# Substitutions in an antibody Fv against a bacterial winged helix protein

The target was a bacterial winged helix DNA-binding domain-containing protein: MVKTRPAFNPIVHPAHRLQICSFLAGVKEGEFRPLREELGVSDSVLSKQLRILEEAGYVALRKAPVAGKGRVRTWITLTRPGKRALESHIAALHRMTRGALPVA

The starting binder was an antibody Fv: VH: EVQLVQSGAEVKKPGESLKISCKGSGYTFTIFVIGWVRQMPGKGLEWMGYIFPISDETRYSEKFKVQVTISADKSISTAYLQWSSLKASDTAMYYCARYLPYDPSRGPNFVWGQGTLVTVSS VL: DIVMTQTPLSLSVTPGQPASISCRSSQSLLRSNGNNGLHWYLQKPGQSPQLLIYEASNRASGVPDRFSGSGSGTDFTLKISRVEAEDVGVYYCMQFLQALFTFGQGTKVEIK

In silico complex, binder last:
Amino acid sequence: MVKTRPAFNPIVHPAHRLQICSFLAGVKEGEFRPLREELGVSDSVLSKQLRILEEAGYVALRKAPVAGKGRVRTWITLTRPGKRALESHIAALHRMTRGALPVA
Amino acid sequence: EVQLVQSGAEVKKPGESLKISCKGSGYTFTIFVIGWVRQMPGKGLEWMGYIFPISDETRYSEKFKVQVTISADKSISTAYLQWSSLKASDTAMYYCARYLPYDPSRGPNFVWGQGTLVTVSS
Amino acid sequence: DIVMTQTPLSLSVTPGQPASISCRSSQSLLRSNGNNGLHWYLQKPGQSPQLLIYEASNRASGVPDRFSGSGSGTDFTLKISRVEAEDVGVYYCMQFLQALFTFGQGTKVEIK
Repeated sequence: MVKTRPAFNPIVHPAHRLQICSFLAGVKEGEFRPLREELGVSDSVLSKQLRILEEAGYVALRKAPVAGKGRVRTWITLTRPGKRALESHIAALHRMTRGALPVA
Repeated sequence: EVQLVQSGAEVKKPGESLKISCKGSGYTFTIFVIGWVRQMPGKGLEWMGYIFPISDETRYSEKFKVQVTISADKSISTAYLQWSSLKASDTAMYYCARYLPYDPSRGPNFVWGQGTLVTVSS
Repeated sequence: DIVMTQTPLSLSVTPGQPASISCRSSQSLLRSNGNNGLHWYLQKPGQSPQLLIYEASNRASGVPDRFSGSGSGTDFTLKISRVEAEDVGVYYCMQFLQALFTFGQGTKVEIK
């Protein structure tokens, strides 16, 4: 009986935010540019989506210098609340499909 | 950094039990399906079955349905492939692989383990 | 189950020459969104399978442009425009349309 409790999450459900959370779930931390490229969106679109997720407490952003360069990169991680929100949302989607495993 | 690390090679006798493991690290284990693939010596790749750790739902190829058990322990991010009674015909390389079933990008999302060689001598 | 059939099963190629591998499925792999649930993998000796082409025609990250995929529905082709020594191994097509995925038999590519 003790499993991830399904809970549909309207913050995570929109396509770009689901892509962001799913990308971050697949790595320890993501970098802004590779994430933007994966989504195929503009800087401004990604920034808006990350802000929504950050305000929800689901992602954390940190800036760090590039080794040997003066440039700063933005790194993104899925927070513990973000992981739980994604897990419960995926469980809700899986229940809606009656346990069928989709393949895209 | 993202890895599926499988347990080491096994040499067993017919009739013995065996449980091999596939530990995921560097990612959120629960939302990725883990599948197992068999490759008999000199032969091709065969999907055996899957587990979705978030639901513990399993699905097996009919060929393997009675012969193996697939399970997972979410607390240690590990999937398992298990035989209750090995046969010489179980001698093969076994790979685990993960994919994300609810990925709206639809891009490839498989990560493969390094393989576990199981040798069952008759 | 969807049966995947590859031809040829073995291919011996002079370096720098082209190679072509065919994959046929027992039923259409075309999804409603227009993509095909068909991937190509290379298994180099002693290694895990690695993705070359996804959804019939898209090169995976880091795959040289000498690899290309084409086809739709039931007939698919992988082409290598100029075979190099590092391309040796077994090539598999795999259907990714239905959850019990299936591989073709594999095509072993060797250098003459």

Binder residues carry H: (heavy chain) or L: (light chain), and target residues have no prefix. Numbering is sequential along each chain. Nothing was measured in a laboratory: both the structures and the effects of substitutions were computed.

In the starting complex, CDR-H1 formed backbone hydrogen bonds with Ala25 and Lys28 and leaned against the helical residues Leu86, Glu87 and Ile90. CDR-H2 and CDR-H3 converged around Ile90 and His94, while the light chain met Val103 near the target's C-terminus.

Variant 1. Introducing H:Tyr102 to His kept predicted affinity about the same. This CDR-H3 tyrosine had contacted Ile90, Leu93 and Pro102 and hydrogen-bonded to His94 and Thr97, whereas histidine kept only Ile90. A new salt bridge from H:Arg106 to Glu38 may have compensated. The starting design remained the running best.

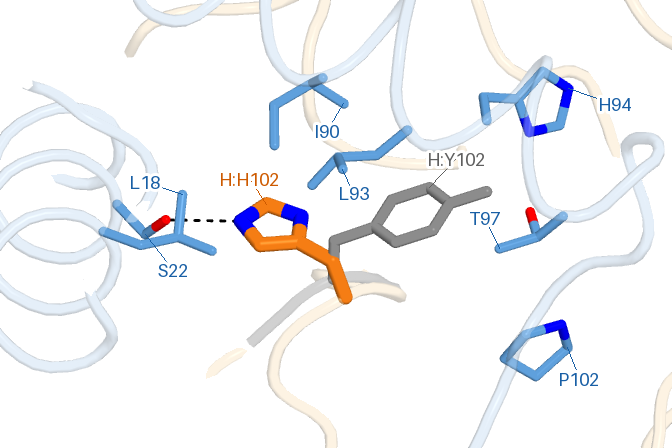
H:Tyr102 to His near Ile90, His94 and Thr97, with the old side chain gray, the new one orange and target residues blue. The close-ups each come from a single predicted structure, whose polar contacts are dashed; some don't hold up in repeat predictions, and the text doesn't count them.

Variant 2. When H:Thr28 to Leu was modeled, the complex was greatly stabilized. This CDR-H1 position gave up a side-chain hydrogen bond to Ala25 but kept its backbone bond, and added Lys83 to its packing against Ala25 and Glu87. Leucine probably covered the hydrocarbon portions of these side chains better. The variant became the running best.

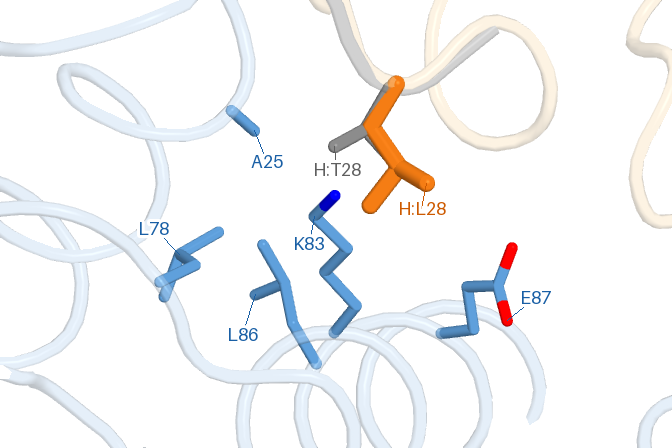
H:Thr28 to Leu beside Ala25, Lys83 and Glu87.

Variant 3. Computationally, the binder carrying H:Glu57 to Ala bound comparably to the running best. Alanine in CDR-H2 lost the hydrogen bond to His94 and only grazed the target. That bond was apparently dispensable, or was offset by new contacts such as a bond from H:Tyr99 to the Pro102 backbone. Glutamate was retained.

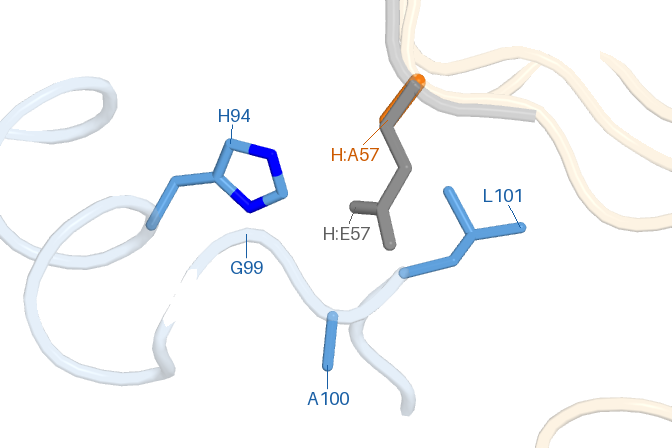
H:Glu57 to Ala near His94, Gly99 and Leu101.

Variant 4. H:Leu28 to Ile, compared with the running best, produced looser predicted binding. Isoleucine touched the same three residues, but H:Phe52 lost Ile90 and H:Ser105 lost a hydrogen bond to Glu38. Branching closer to the backbone may have seated the loop less well, and leucine stayed.

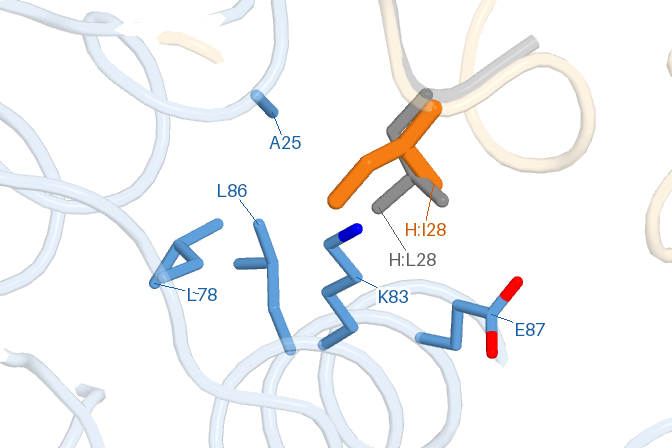
H:Leu28 to Ile beside Ala25, Lys83 and Glu87.

Variant 5. Here H:Ser55 to Glu raised predicted binding. The CDR-H2 serine had hydrogen-bonded to His94; glutamate lay against that histidine and reached Arg95 to form a salt bridge. Its length and negative charge plausibly suited this basic stretch of helix. It joined H:Leu28 in the running best.

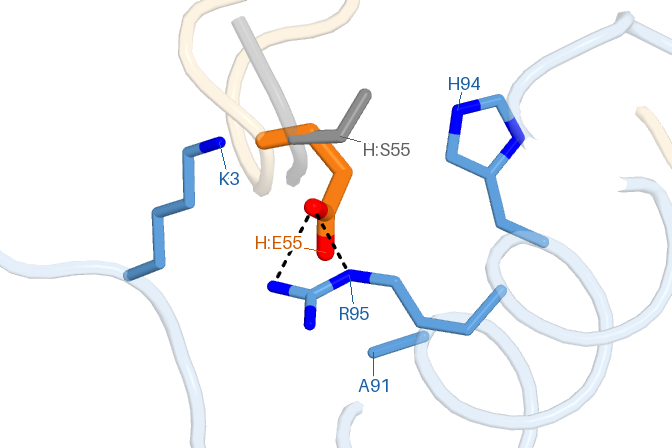
H:Ser55 to Glu near Ala91, His94 and Arg95.

Variant 6. For H:Asp56 to Ser with L:Phe96 to Asn, computed binding was steady. Neither residue at H:56 in CDR-H2 made lasting target contact. In CDR-L3, phenylalanine had rested on Val103, which asparagine merely brushed, suggesting that the ring contributed little. Neither substitution was kept.

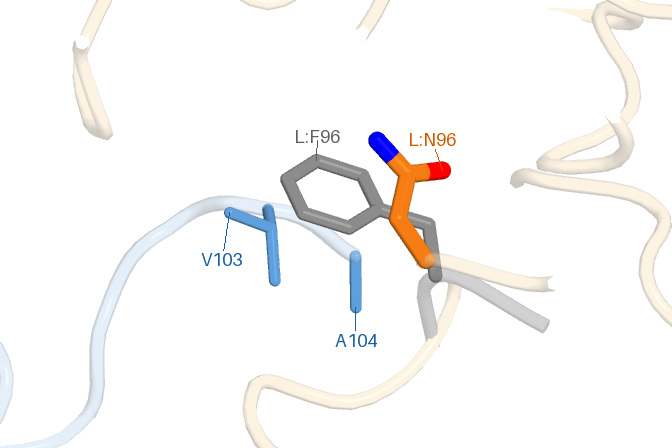
L:Phe96 to Asn beside Val103 and Ala104.

Variant 7. Introducing H:Ile31 to Arg and L:Glu55 to Leu sharply lowered predicted affinity, and both were dropped. The CDR-H1 isoleucine had nestled against Leu86, Glu87 and Ile90, while the CDR-L2 glutamate scarcely reached Ala104. A long, charged arginine might fit that largely nonpolar patch poorly, but the variant could not be placed reliably on the target, and neither substitution was tested alone.

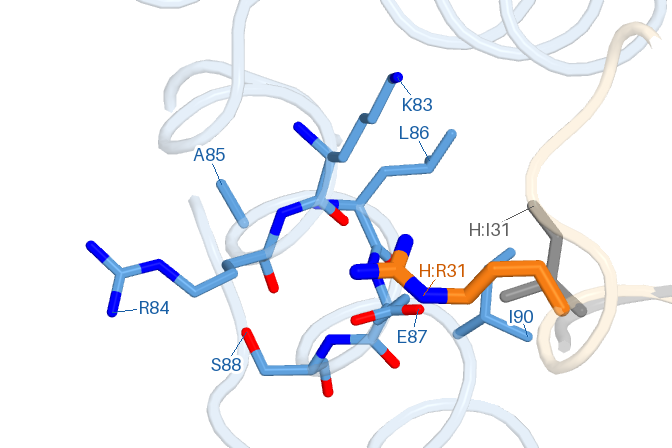
H:Ile31 to Arg, laid onto the earlier design's pose, near Leu86, Glu87 and Ile90.

Variant 8. When H:Pro101 to Ile was modeled, the stability of the complex was essentially unaffected. Proline in CDR-H3 had touched Leu101, whereas isoleucine found no consistent partner. H:Val33 and H:Phe52 also let go of Leu101, so those contacts seemed expendable. Proline remained in the running best.

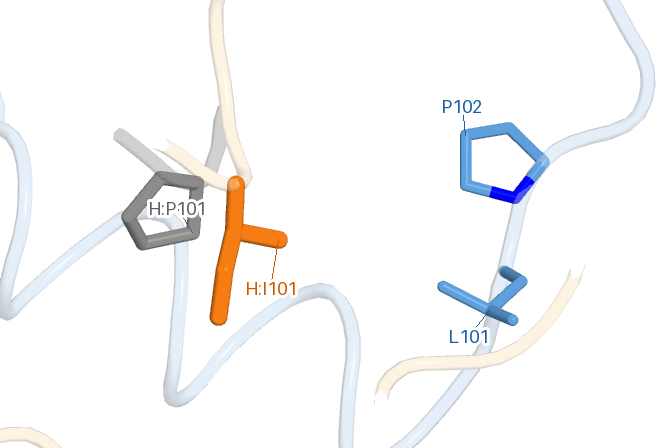
H:Pro101 to Ile near Leu101 and Pro102.

Variant 9. Computationally, the binder carrying H:Ile31 to Pro and H:Glu57 to Tyr bound far less favorably than the running best. Proline kept Ile90 but lost Leu86 and Glu87. Tyrosine replaced a hydrogen bond to His94 with packing, and H:Tyr102 lost its own bond to that histidine. Either the thinner CDR-H1 packing or the changes around His94 could have been responsible, and the pair was discarded.

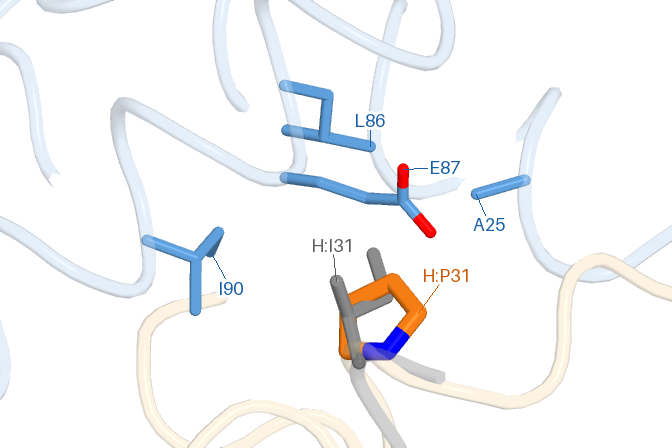
H:Ile31 to Pro near Ala25, Leu86, Glu87 and Ile90.

Variant 10. L:Phe96 to Leu produced predicted binding about equivalent to that of the running best. Leucine preserved the contact with Val103, again suggesting that an aromatic ring was unnecessary there. It was not carried forward.

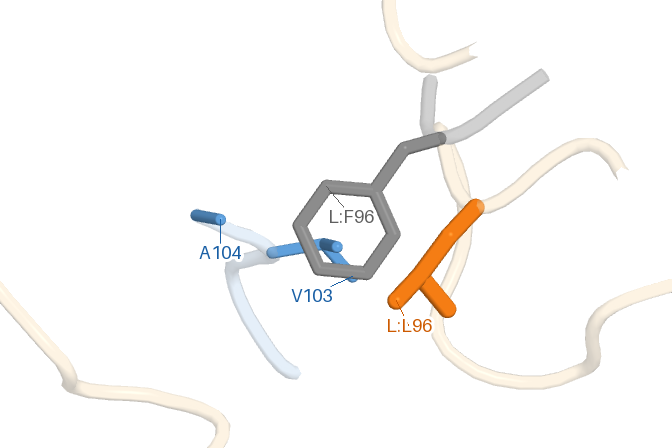
L:Phe96 to Leu beside Val103 and Ala104.

Variant 11. Here H:Phe52 to Gly with H:Pro101 to Ala greatly lowered modeled binding. Glycine lost the CDR-H2 ring's contacts with His94 and Leu101, alanine only skimmed Leu101 and Val103, and H:Glu55 stopped packing against His94. Because H:101 had already tolerated isoleucine, removing the ring was the likelier cause, although this was not isolated. Neither was kept.

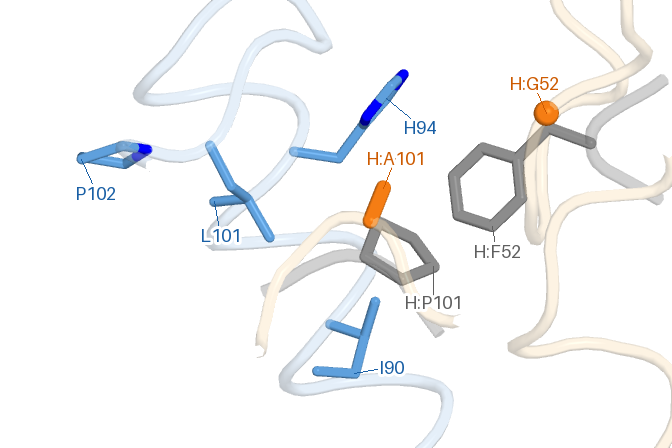
H:Phe52 to Gly and H:Pro101 to Ala near Ile90, His94 and Leu101.

Variant 12. For H:Leu28 to Tyr, predicted binding was lower. Tyrosine kept leucine's partners and even added a hydrogen bond to Glu87, but H:Ile31 lost Ile90. The bulky ring may have disturbed neighboring packing by more than the new bond could repay. Leucine was retained.

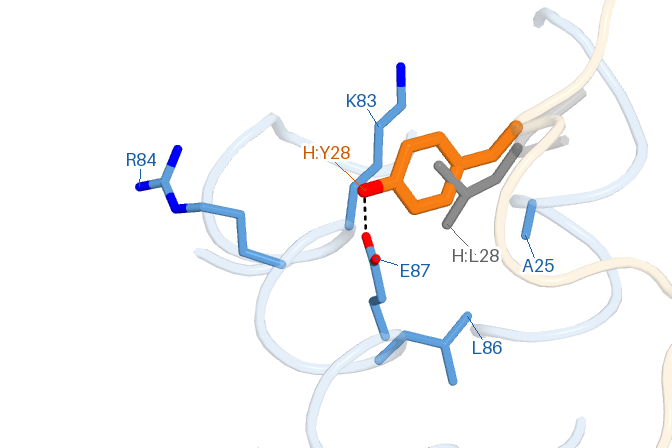
H:Leu28 to Tyr beside Ala25, Lys83 and Glu87.

Variant 13. Introducing H:Pro101 to Lys and L:Phe96 to Ile raised predicted affinity. The binder shifted on the target: lysine lay against His94 and Val103 instead of Leu101, and isoleucine left Val103 for a glancing contact with Ala104. Three other heavy-chain residues released Leu101, while H:Glu1 gained a salt bridge to Lys28. The benefit may have come from this rearrangement and could not be assigned to either substitution. Both entered the running best.

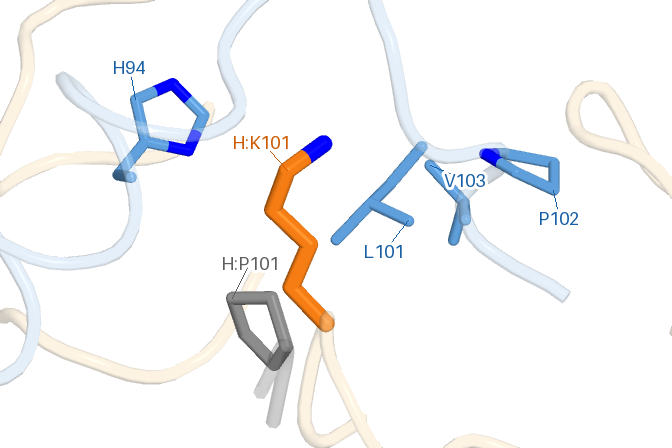
H:Pro101 to Lys near His94, Leu101 and Val103.

Variant 14. When H:Glu55 to Tyr and H:Arg98 to Pro were modeled, the complex was severely destabilized. H:Glu55 had formed salt bridges with the target's Arg95 and Arg98, and H:Arg98 in CDR-H3 had hydrogen-bonded to the Gly26 backbone. Neither replacement offered the same chemistry, but no dependable structure emerged to show what happened. Both were set aside.

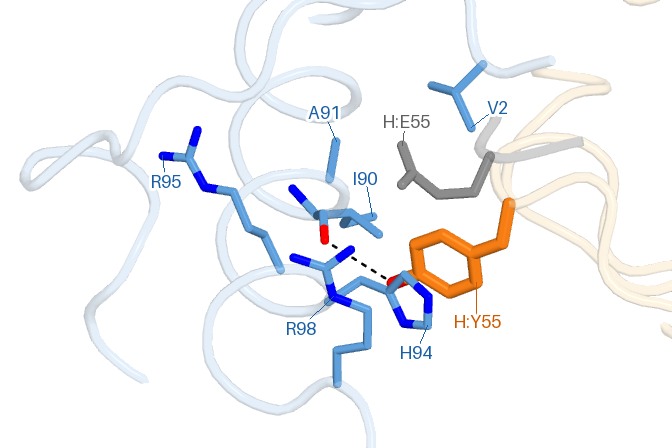
H:Glu55 to Tyr near the target's His94, Arg95 and Arg98.

Variant 15. Computationally, the binder carrying H:Tyr102 to Arg bound less favorably than the running best. In the shifted complex, tyrosine had hydrogen-bonded to Ser22 and rested on Ile90; arginine only grazed Leu93, His94 and Thr97. Salt bridges to the target's Lys28 and Arg98 also disappeared. Since the tolerated histidine had kept Ile90, a ring against that residue may have mattered. Tyrosine stayed.

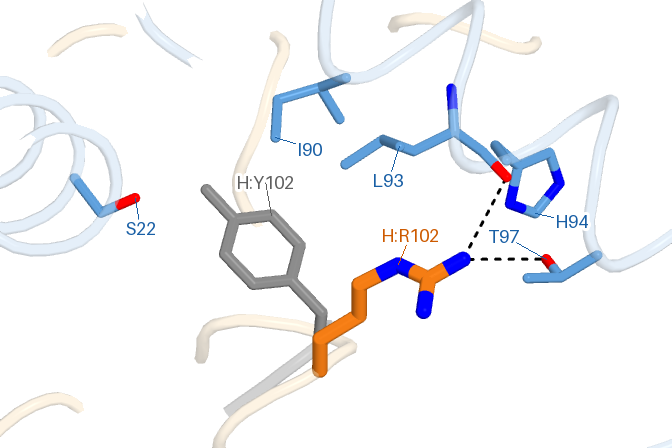
H:Tyr102 to Arg near Ser22, Ile90 and His94.

Variant 16. H:Arg98 to Ser, compared with the running best, produced much looser predicted binding and was not kept. Serine lost both the hydrogen bond and the packing with Gly26. The binder moved, breaking salt bridges to the target's Lys28 and Arg98 and separating H:Lys101 from His94. The long arginine side chain probably helped hold the whole interface in register.

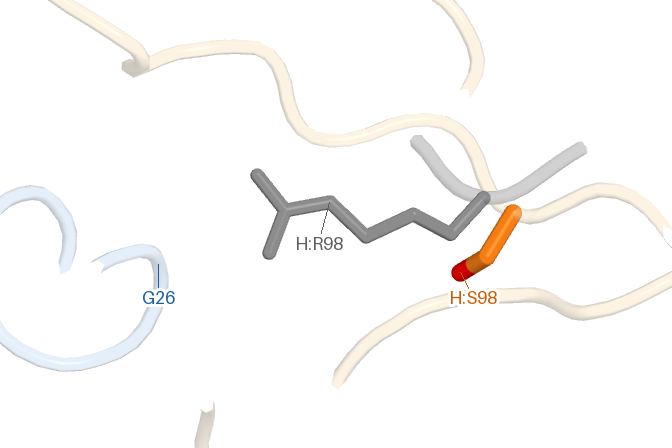
H:Arg98 to Ser beside Gly26.

The best design overall was variant 13, which carried H:Thr28 to Leu, H:Ser55 to Glu, H:Pro101 to Lys and L:Phe96 to Ile and was predicted to bind far better than the start.

Its sequence was: VH: EVQLVQSGAEVKKPGESLKISCKGSGYLFTIFVIGWVRQMPGKGLEWMGYIFPIEDETRYSEKFKVQVTISADKSISTAYLQWSSLKASDTAMYYCARYLKYDPSRGPNFVWGQGTLVTVSS VL: DIVMTQTPLSLSVTPGQPASISCRSSQSLLRSNGNNGLHWYLQKPGQSPQLLIYEASNRASGVPDRFSGSGSGTDFTLKISRVEAEDVGVYYCMQILQALFTFGQGTKVEIK

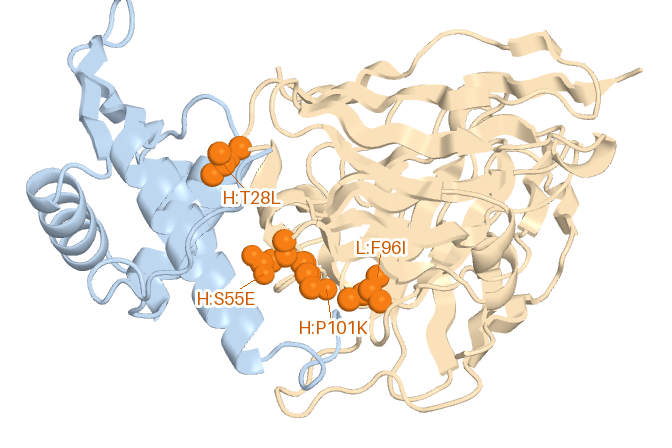
The final complex, with the target pale blue, the binder pale orange and side chains that differ from the start as orange spheres.

Taken together, the predictions favored a heavy chain that held the target's backbone from Ala25 to Lys28 while covering the helical face from Lys83 to Arg95. They preferred leucine at H:28 over threonine, isoleucine or tyrosine, glutamate at H:55 facing the target's arginines, arginine at H:98 reaching Gly26, and a ring at H:102 against Ile90. Hydrophobic bulk at H:31 and H:52 also appeared useful, as did H:Lys101 together with L:Ile96, though that evidence came only from paired substitutions.

The predictions tolerated alanine at H:57 and several side chains at L:96. They disfavored shortening H:Arg98 to serine, placing arginine at H:102, and the pairs that put arginine or proline at H:31 or stripped the ring from H:52.